A tryptophan sits in a loop of our target, a GNAT family N-acetyltransferase from an unclassified Mesorhizobium, offering a broad ring for a binder to lean on. Every structure and outcome here is a computed prediction, with no affinity measurement behind it.

Here is the target: MMGLLGVEPLPAFPAGANSQLKLSHGAARAATYEDIVFLRRLYWSFRMDEMEPVPWPPELKWAFIDQQFDLQHRHYVARFSEADFLILLHGNEPIGRLYVDTAAEQWHVIDIGFLPQWRNLGKGQVMLKTIQRQARARSASVMLHVERRNVRAQALYRRLHFRETEAGDTHIQMQWTAS

We start from this 94-residue minibinder: MDLELNDLQILFFRFVPGIYFTEKELKKLIKELEKALKKQGISAKKIIKLLHEIYELLKEGDKDDEDTIRKIFKLILEVQEELSKIILEIKKEE

Its first and fourth helices make most of the contacts. All mutations are in the binder, and each mutant is built on the running best.

## Mutant 1

We begin with p.Gln9Met + p.Leu77Phe. Gln9 hydrogen-bonds to target His75, and Leu77 rests against target Gln67. Predicted binding strength is far lower than for the starting design. No reliable pose emerges, so contacts cannot tell us why.

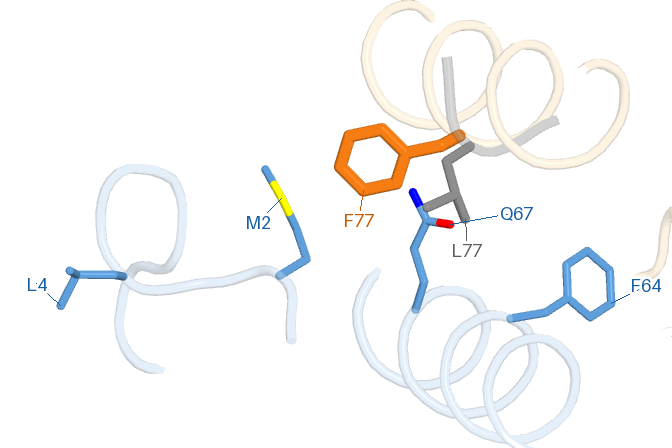
Here is p.Leu77Phe near target Phe64 and Gln67, with the old side chain gray, the new one orange and target residues blue. Dashes in these pictures mark polar contacts in a single prediction; some don't hold up in repeat predictions, and the text doesn't count them.

## Mutant 2

Once p.Gln9Met is made alone, removing that His75 partner, the modelled interaction is roughly preserved. Methionine finds no lasting contact. The hydrogen bond therefore seems dispensable, which points to Phe77, alone or with Met9, in the previous loss.

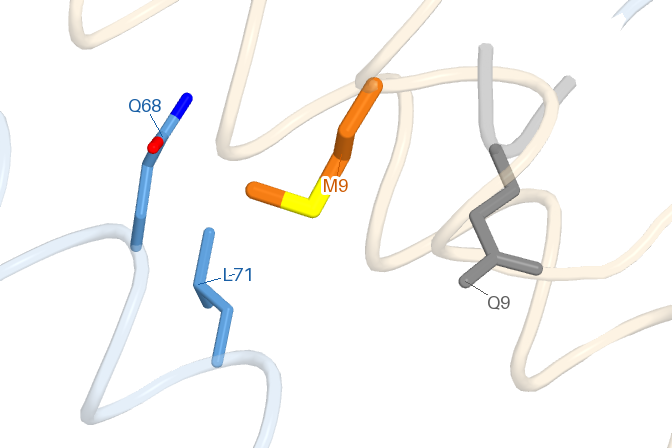
This is p.Gln9Met near target Gln68 and Leu71, with the old binder laid onto the new pose.

## Mutant 3

Next comes p.Arg14Phe + p.Ile87Met. Arg14 forms salt bridges with target Glu50 and Glu147, close to target Arg149, while Ile87 touches target His75. Predicted binding declines, and the binder cannot be placed reliably. Losing the salt bridges is a plausible cause, though Met87 may contribute.

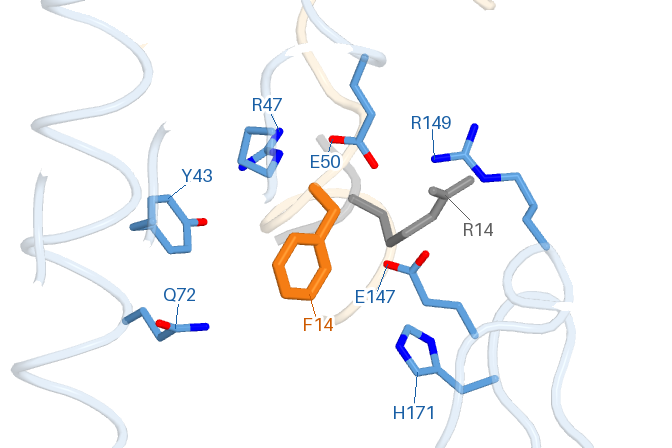
We see p.Arg14Phe among target Glu50, Glu147 and Arg149.

## Mutant 4

In p.Ile10Leu + p.Ile69Leu, we replace Ile10, against target Thr170 and His171, and Ile69, against target Trp56. The computed hold is much weaker. Both mutations only move a branch in the side chain, so shape may matter, but without a dependable pose we cannot blame either.

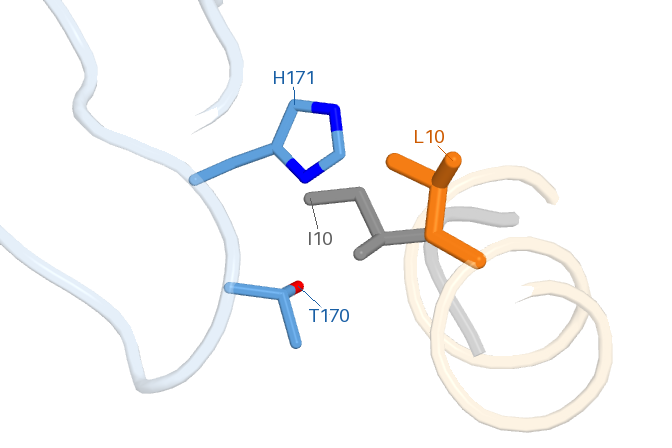
Here p.Ile10Leu is laid onto the earlier pose, beside target Thr170 and His171.

## Mutant 5

Now p.Val16Ala trims a valine that only grazes target Met51 and Phe64. Against the running best, it likely ties on predicted binding. Alanine still meets Phe64, so the extra bulk apparently adds little in this pose.

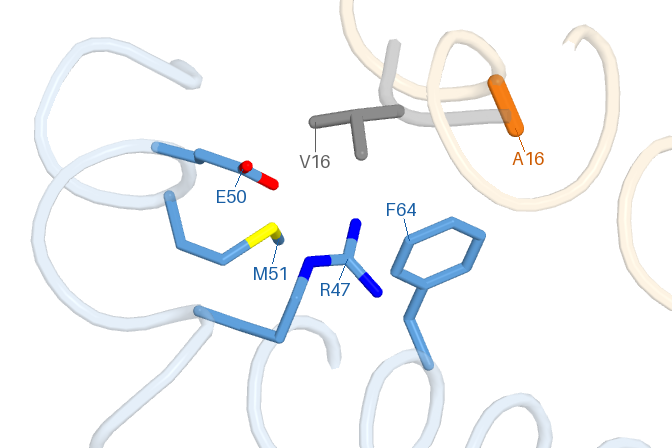
This view shows p.Val16Ala near target Met51 and Phe64.

## Mutant 6

Consider p.Phe12Tyr + p.Val16Ile + p.Ile69Phe + p.Gln80Asp. Phe12 brushes target Gln68, Val16 brushes Met51 and Phe64, and Ile69 touches Trp56. Gln80 lies against target Phe64 and hydrogen-bonds to Gln67 and Gln68. Predicted binding strength is far lower, with no trustworthy pose. Three larger side chains might crowd the interface, or the shorter, charged aspartate might miss its partners.

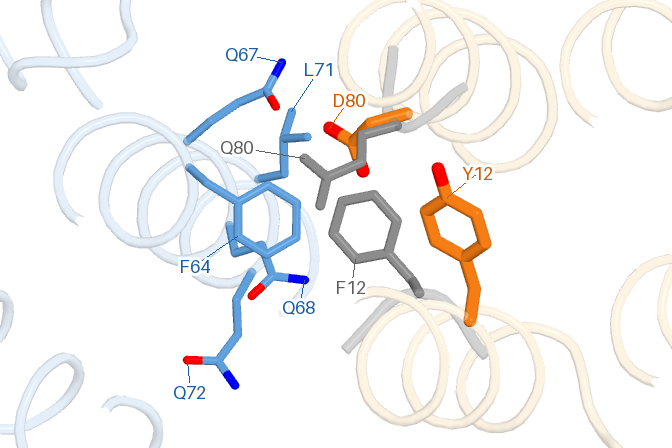
Here p.Gln80Asp + p.Phe12Tyr are laid onto the earlier pose, near target Phe64, Gln67 and Gln68.

## Mutant 7

Once p.Ile69Val removes one carbon from the residue against target Trp56, the modelled interaction is greatly strengthened. This becomes the running best. Val69 touches both Trp56 and target Leu60. Further along, binder Leu77 reaches target Phe64 and binder Ser84 hydrogen-bonds to target His75, although binder Ile76 and Gln80 give up some contacts. The smaller side chain probably lets the fourth helix settle differently.

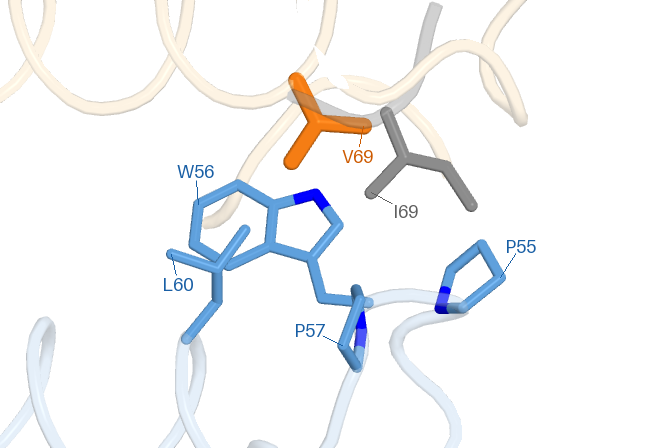
We see p.Ile69Val beside target Trp56 and Leu60.

## Mutant 8

With p.Glu32Ser, we remove a negative charge near target Asp169. Predicted binding holds about steady. The pose shifts and serine only skims Asp169, so any repulsion was probably minor or is offset by the shift.

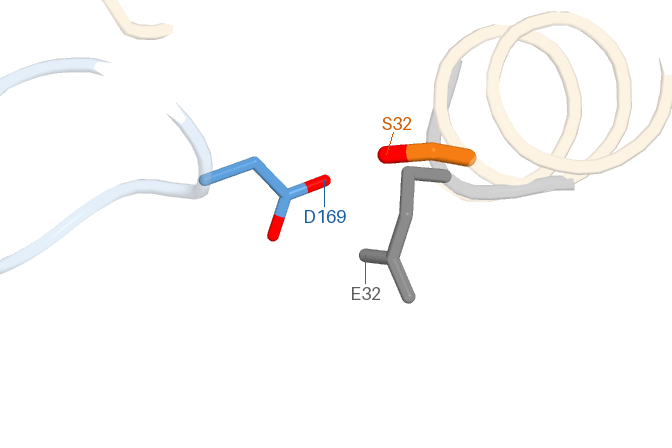
This is p.Glu32Ser beside target Asp169.

## Mutant 9

Next is p.Asp7Ser + p.Tyr20Pro + p.Ile72Val + p.Leu77Ile. Asp7 grazes target Gly168 and Asp169, and Tyr20 hydrogen-bonds to the backbone of target Pro53 and Val54. Ile72 grazes target Trp56, while Leu77 meets Phe64 and Gln67.

The computed hold is much weaker. In a shifted pose, Ser7 skims Asp169, Pro20 and Val72 make no stable contact, and Ile77 trades Phe64 for target Leu4. Binder Val69 also loses target Leu60. A loosened grip around the tryptophan loop may explain it, though no mutation is isolated.

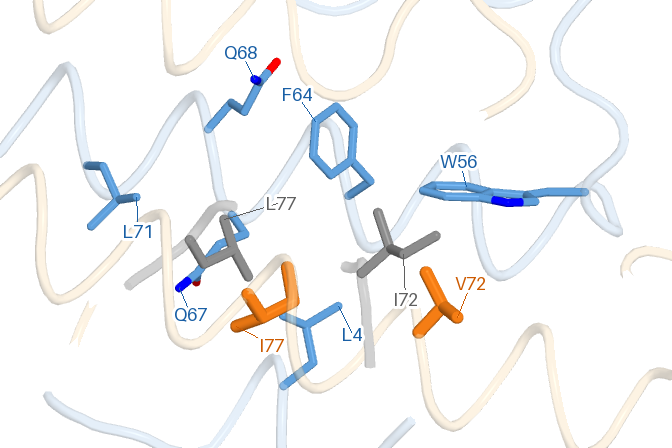
Here are p.Leu77Ile + p.Ile72Val near target Leu4, Trp56, Phe64 and Gln67.

## Mutant 10

Now take p.Ile10Asp + p.Arg14Lys + p.Pro17Ile + p.Phe73Ile. Ile10 touches target His171, Arg14 lies against the like-charged target Arg149, and Pro17 has no regular partner. Phe73 spans target Leu60, Ala63, Phe64 and Gln67. The set likely wins on predicted binding, and we carry all four forward.

The pose shifts. Asp10 forms a salt bridge with target Arg47 and a hydrogen bond with His171. Lys14, still near Arg149, pairs with target Glu147, perhaps offsetting that glutamate's closeness to Asp10. Ile17 reaches target Glu50, and Ile73 meets Trp56 and Phe64. Matched charges may well help, but the credit belongs to the group.

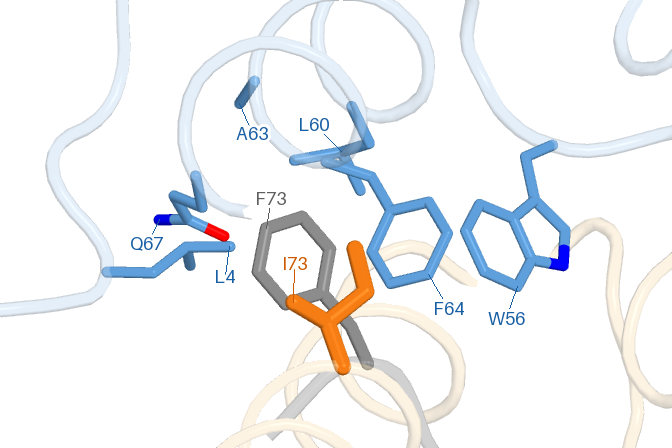
This view shows p.Phe73Ile among target Trp56, Leu60, Phe64 and Gln67.

## Mutant 11

In p.Asp7Phe + p.Ile48Val, Asp7 starts out hydrogen-bonded to target His171, and Ile48 has no steady partner. Predicted binding strength is higher, so both mutations join the running best. Phe7 lies against target His145 and His171, while Val48 stays out of contact. A ring against two histidines is the likelier explanation, although an indirect effect of Val48 remains possible.

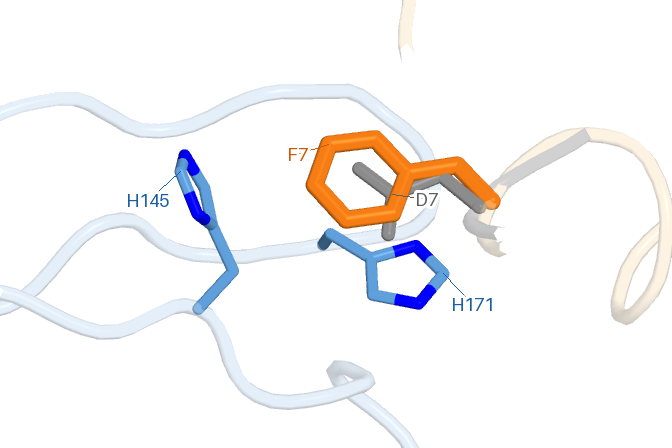
We see p.Asp7Phe with target His145 and His171.

## Mutant 12

We turn to p.Asp10Phe + p.Lys63Leu + p.Arg70Tyr + p.Gln80Ile. On the target, Asp10 engages Arg47 and His171, Lys63 touches Pro55, Arg70 touches Leu60, and Gln80 hydrogen-bonds to Gln68 beside Leu71. Once these are made, the modelled interaction is badly undermined, and no credible pose remains. Stripping out a salt bridge and hydrogen bonds together may be too costly.

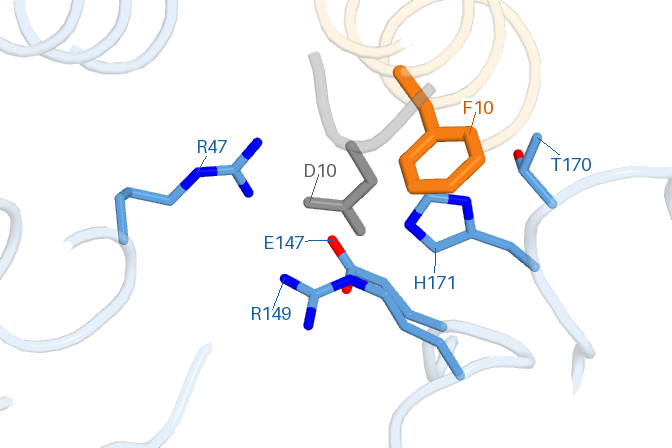
Here is p.Asp10Phe near target Arg47, Glu147 and His171.

## Mutant 13

With p.Leu37Ala + p.Ser84Leu, we change Leu37, which has no regular target contact, and Ser84, which hydrogen-bonds to target His75. Predicted binding declines sharply. Leu84 leans on target Arg74 and His75 but cannot keep that bond, and binder Gln9 loses its bond to target Gln72. Ala37 stays out of contact, though it might weaken the binder's own core.

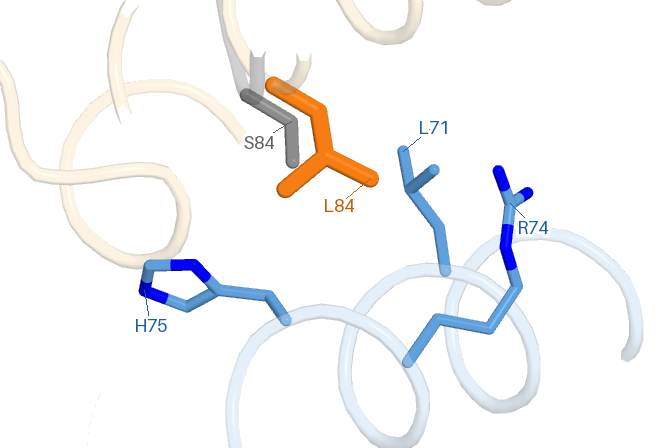
This is p.Ser84Leu near target Leu71, Arg74 and His75.

## Mutant 14

In p.Phe13Tyr + p.Ser84Leu, the same serine, bonded to His75, changes alongside Phe13, which nestles among target Arg47, Met51, Phe64, Ile65 and Gln68. The computed hold is weaker. Tyr13 keeps most of those neighbours and hydrogen-bonds to target Tyr43. Leu84 again meets Arg74 and His75, and Gln9 again loses Gln72, making the leucine a suspect.

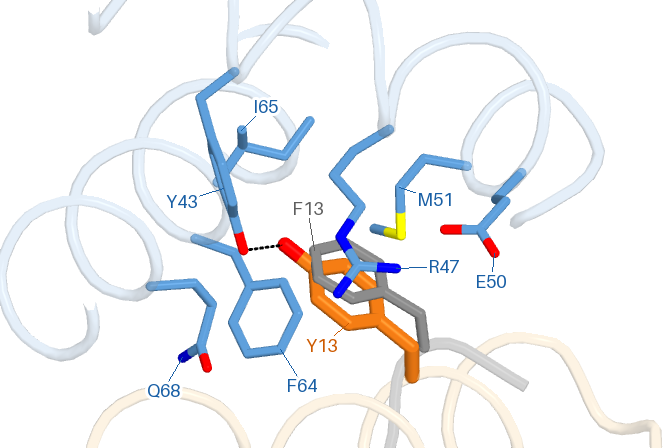
We see p.Phe13Tyr with target Tyr43, Arg47, Met51 and Phe64.

## Mutant 15

Now p.Leu3Glu + p.Phe13Tyr pairs the same pocket mutation with one at Leu3, a loop residue without a steady target partner. This likely loses on predicted binding, by a wide margin. Glu3 finds no partner either, yet Tyr13 now touches only target Glu50, and binder Glu4 loses its salt bridge to target Arg79. The added charge may unsettle the start of the first helix.

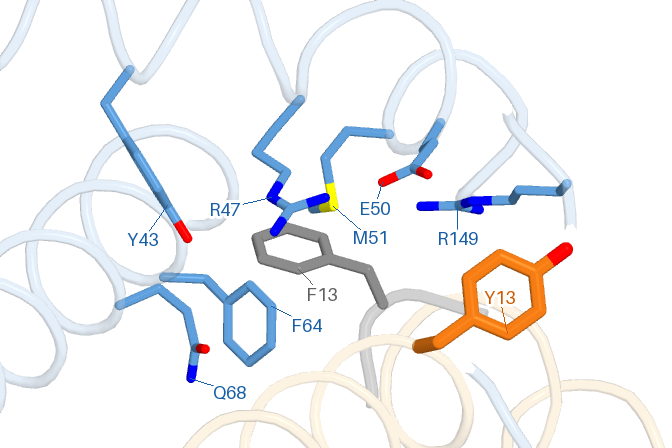
Here is p.Phe13Tyr near target Arg47, Glu50 and Met51.

## Mutant 16

Take p.Phe13Tyr alone, adding a hydroxyl to the ring beside target Met51 and Phe64. Predicted binding strength is about level with the running best. Tyr13 stays in the pocket and hydrogen-bonds to target Tyr43, but loses Ile65, perhaps an even trade. This implicates Leu84 and Glu3 in the two preceding losses, at least alongside Tyr13.

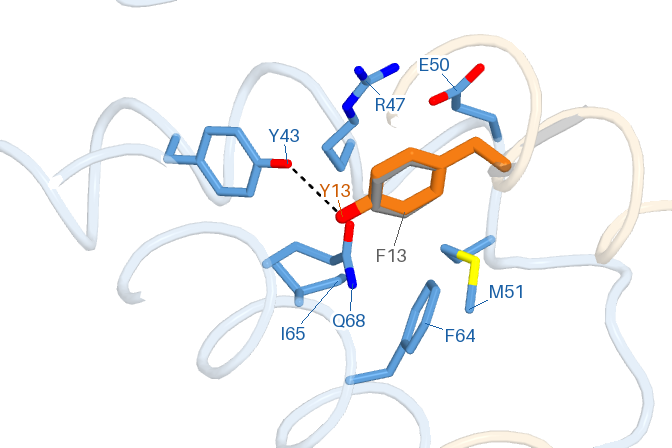
This view shows p.Phe13Tyr among target Tyr43, Arg47, Phe64 and Ile65.

## What this target wants

The overall best is mutant 11, carrying p.Asp7Phe + p.Ile10Asp + p.Arg14Lys + p.Pro17Ile + p.Ile48Val + p.Ile69Val + p.Phe73Ile. It is predicted to bind far better than the start, with a confidently modelled interface.

Its sequence is: MDLELNFLQDLFFKFVIGIYFTEKELKKLIKELEKALKKQGISAKKIVKLLHEIYELLKEGDKDDEDTVRKIIKLILEVQEELSKIILEIKKEE

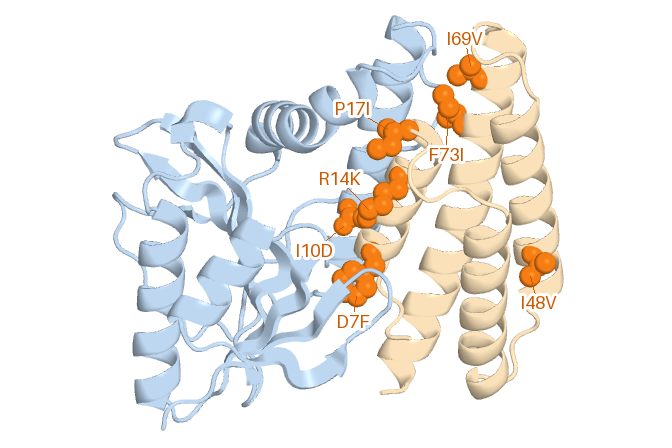
Here is the whole final complex, target pale blue and binder pale orange, with side chains that differ from the start as orange spheres.

The predictions favor compact aliphatic side chains against target Trp56, Leu60 and Phe64. Valine at binder position 69 is the one gain traced to a single mutation, and Ile73 sits alongside it. On the first helix, they favor an aromatic ring at 13 in the Met51 and Phe64 pocket. With evidence only from grouped mutations, they also favor Phe7 against the target's two histidines, Asp10 opposite Arg47, Lys14 opposite Glu147, and Ile17 beside Glu50.

They favor keeping binder Leu77, along with polar Gln80 and Ser84 facing target Gln68 and His75. Mutations at 9, 16 and 32 made little difference where tested alone. The predictions caution against phenylalanine at 77, leucine at 84, glutamate at 3, and exchanging charged or hydrogen-bonding pairs wholesale for hydrophobic bulk, though each warning comes from mutants with more than one change.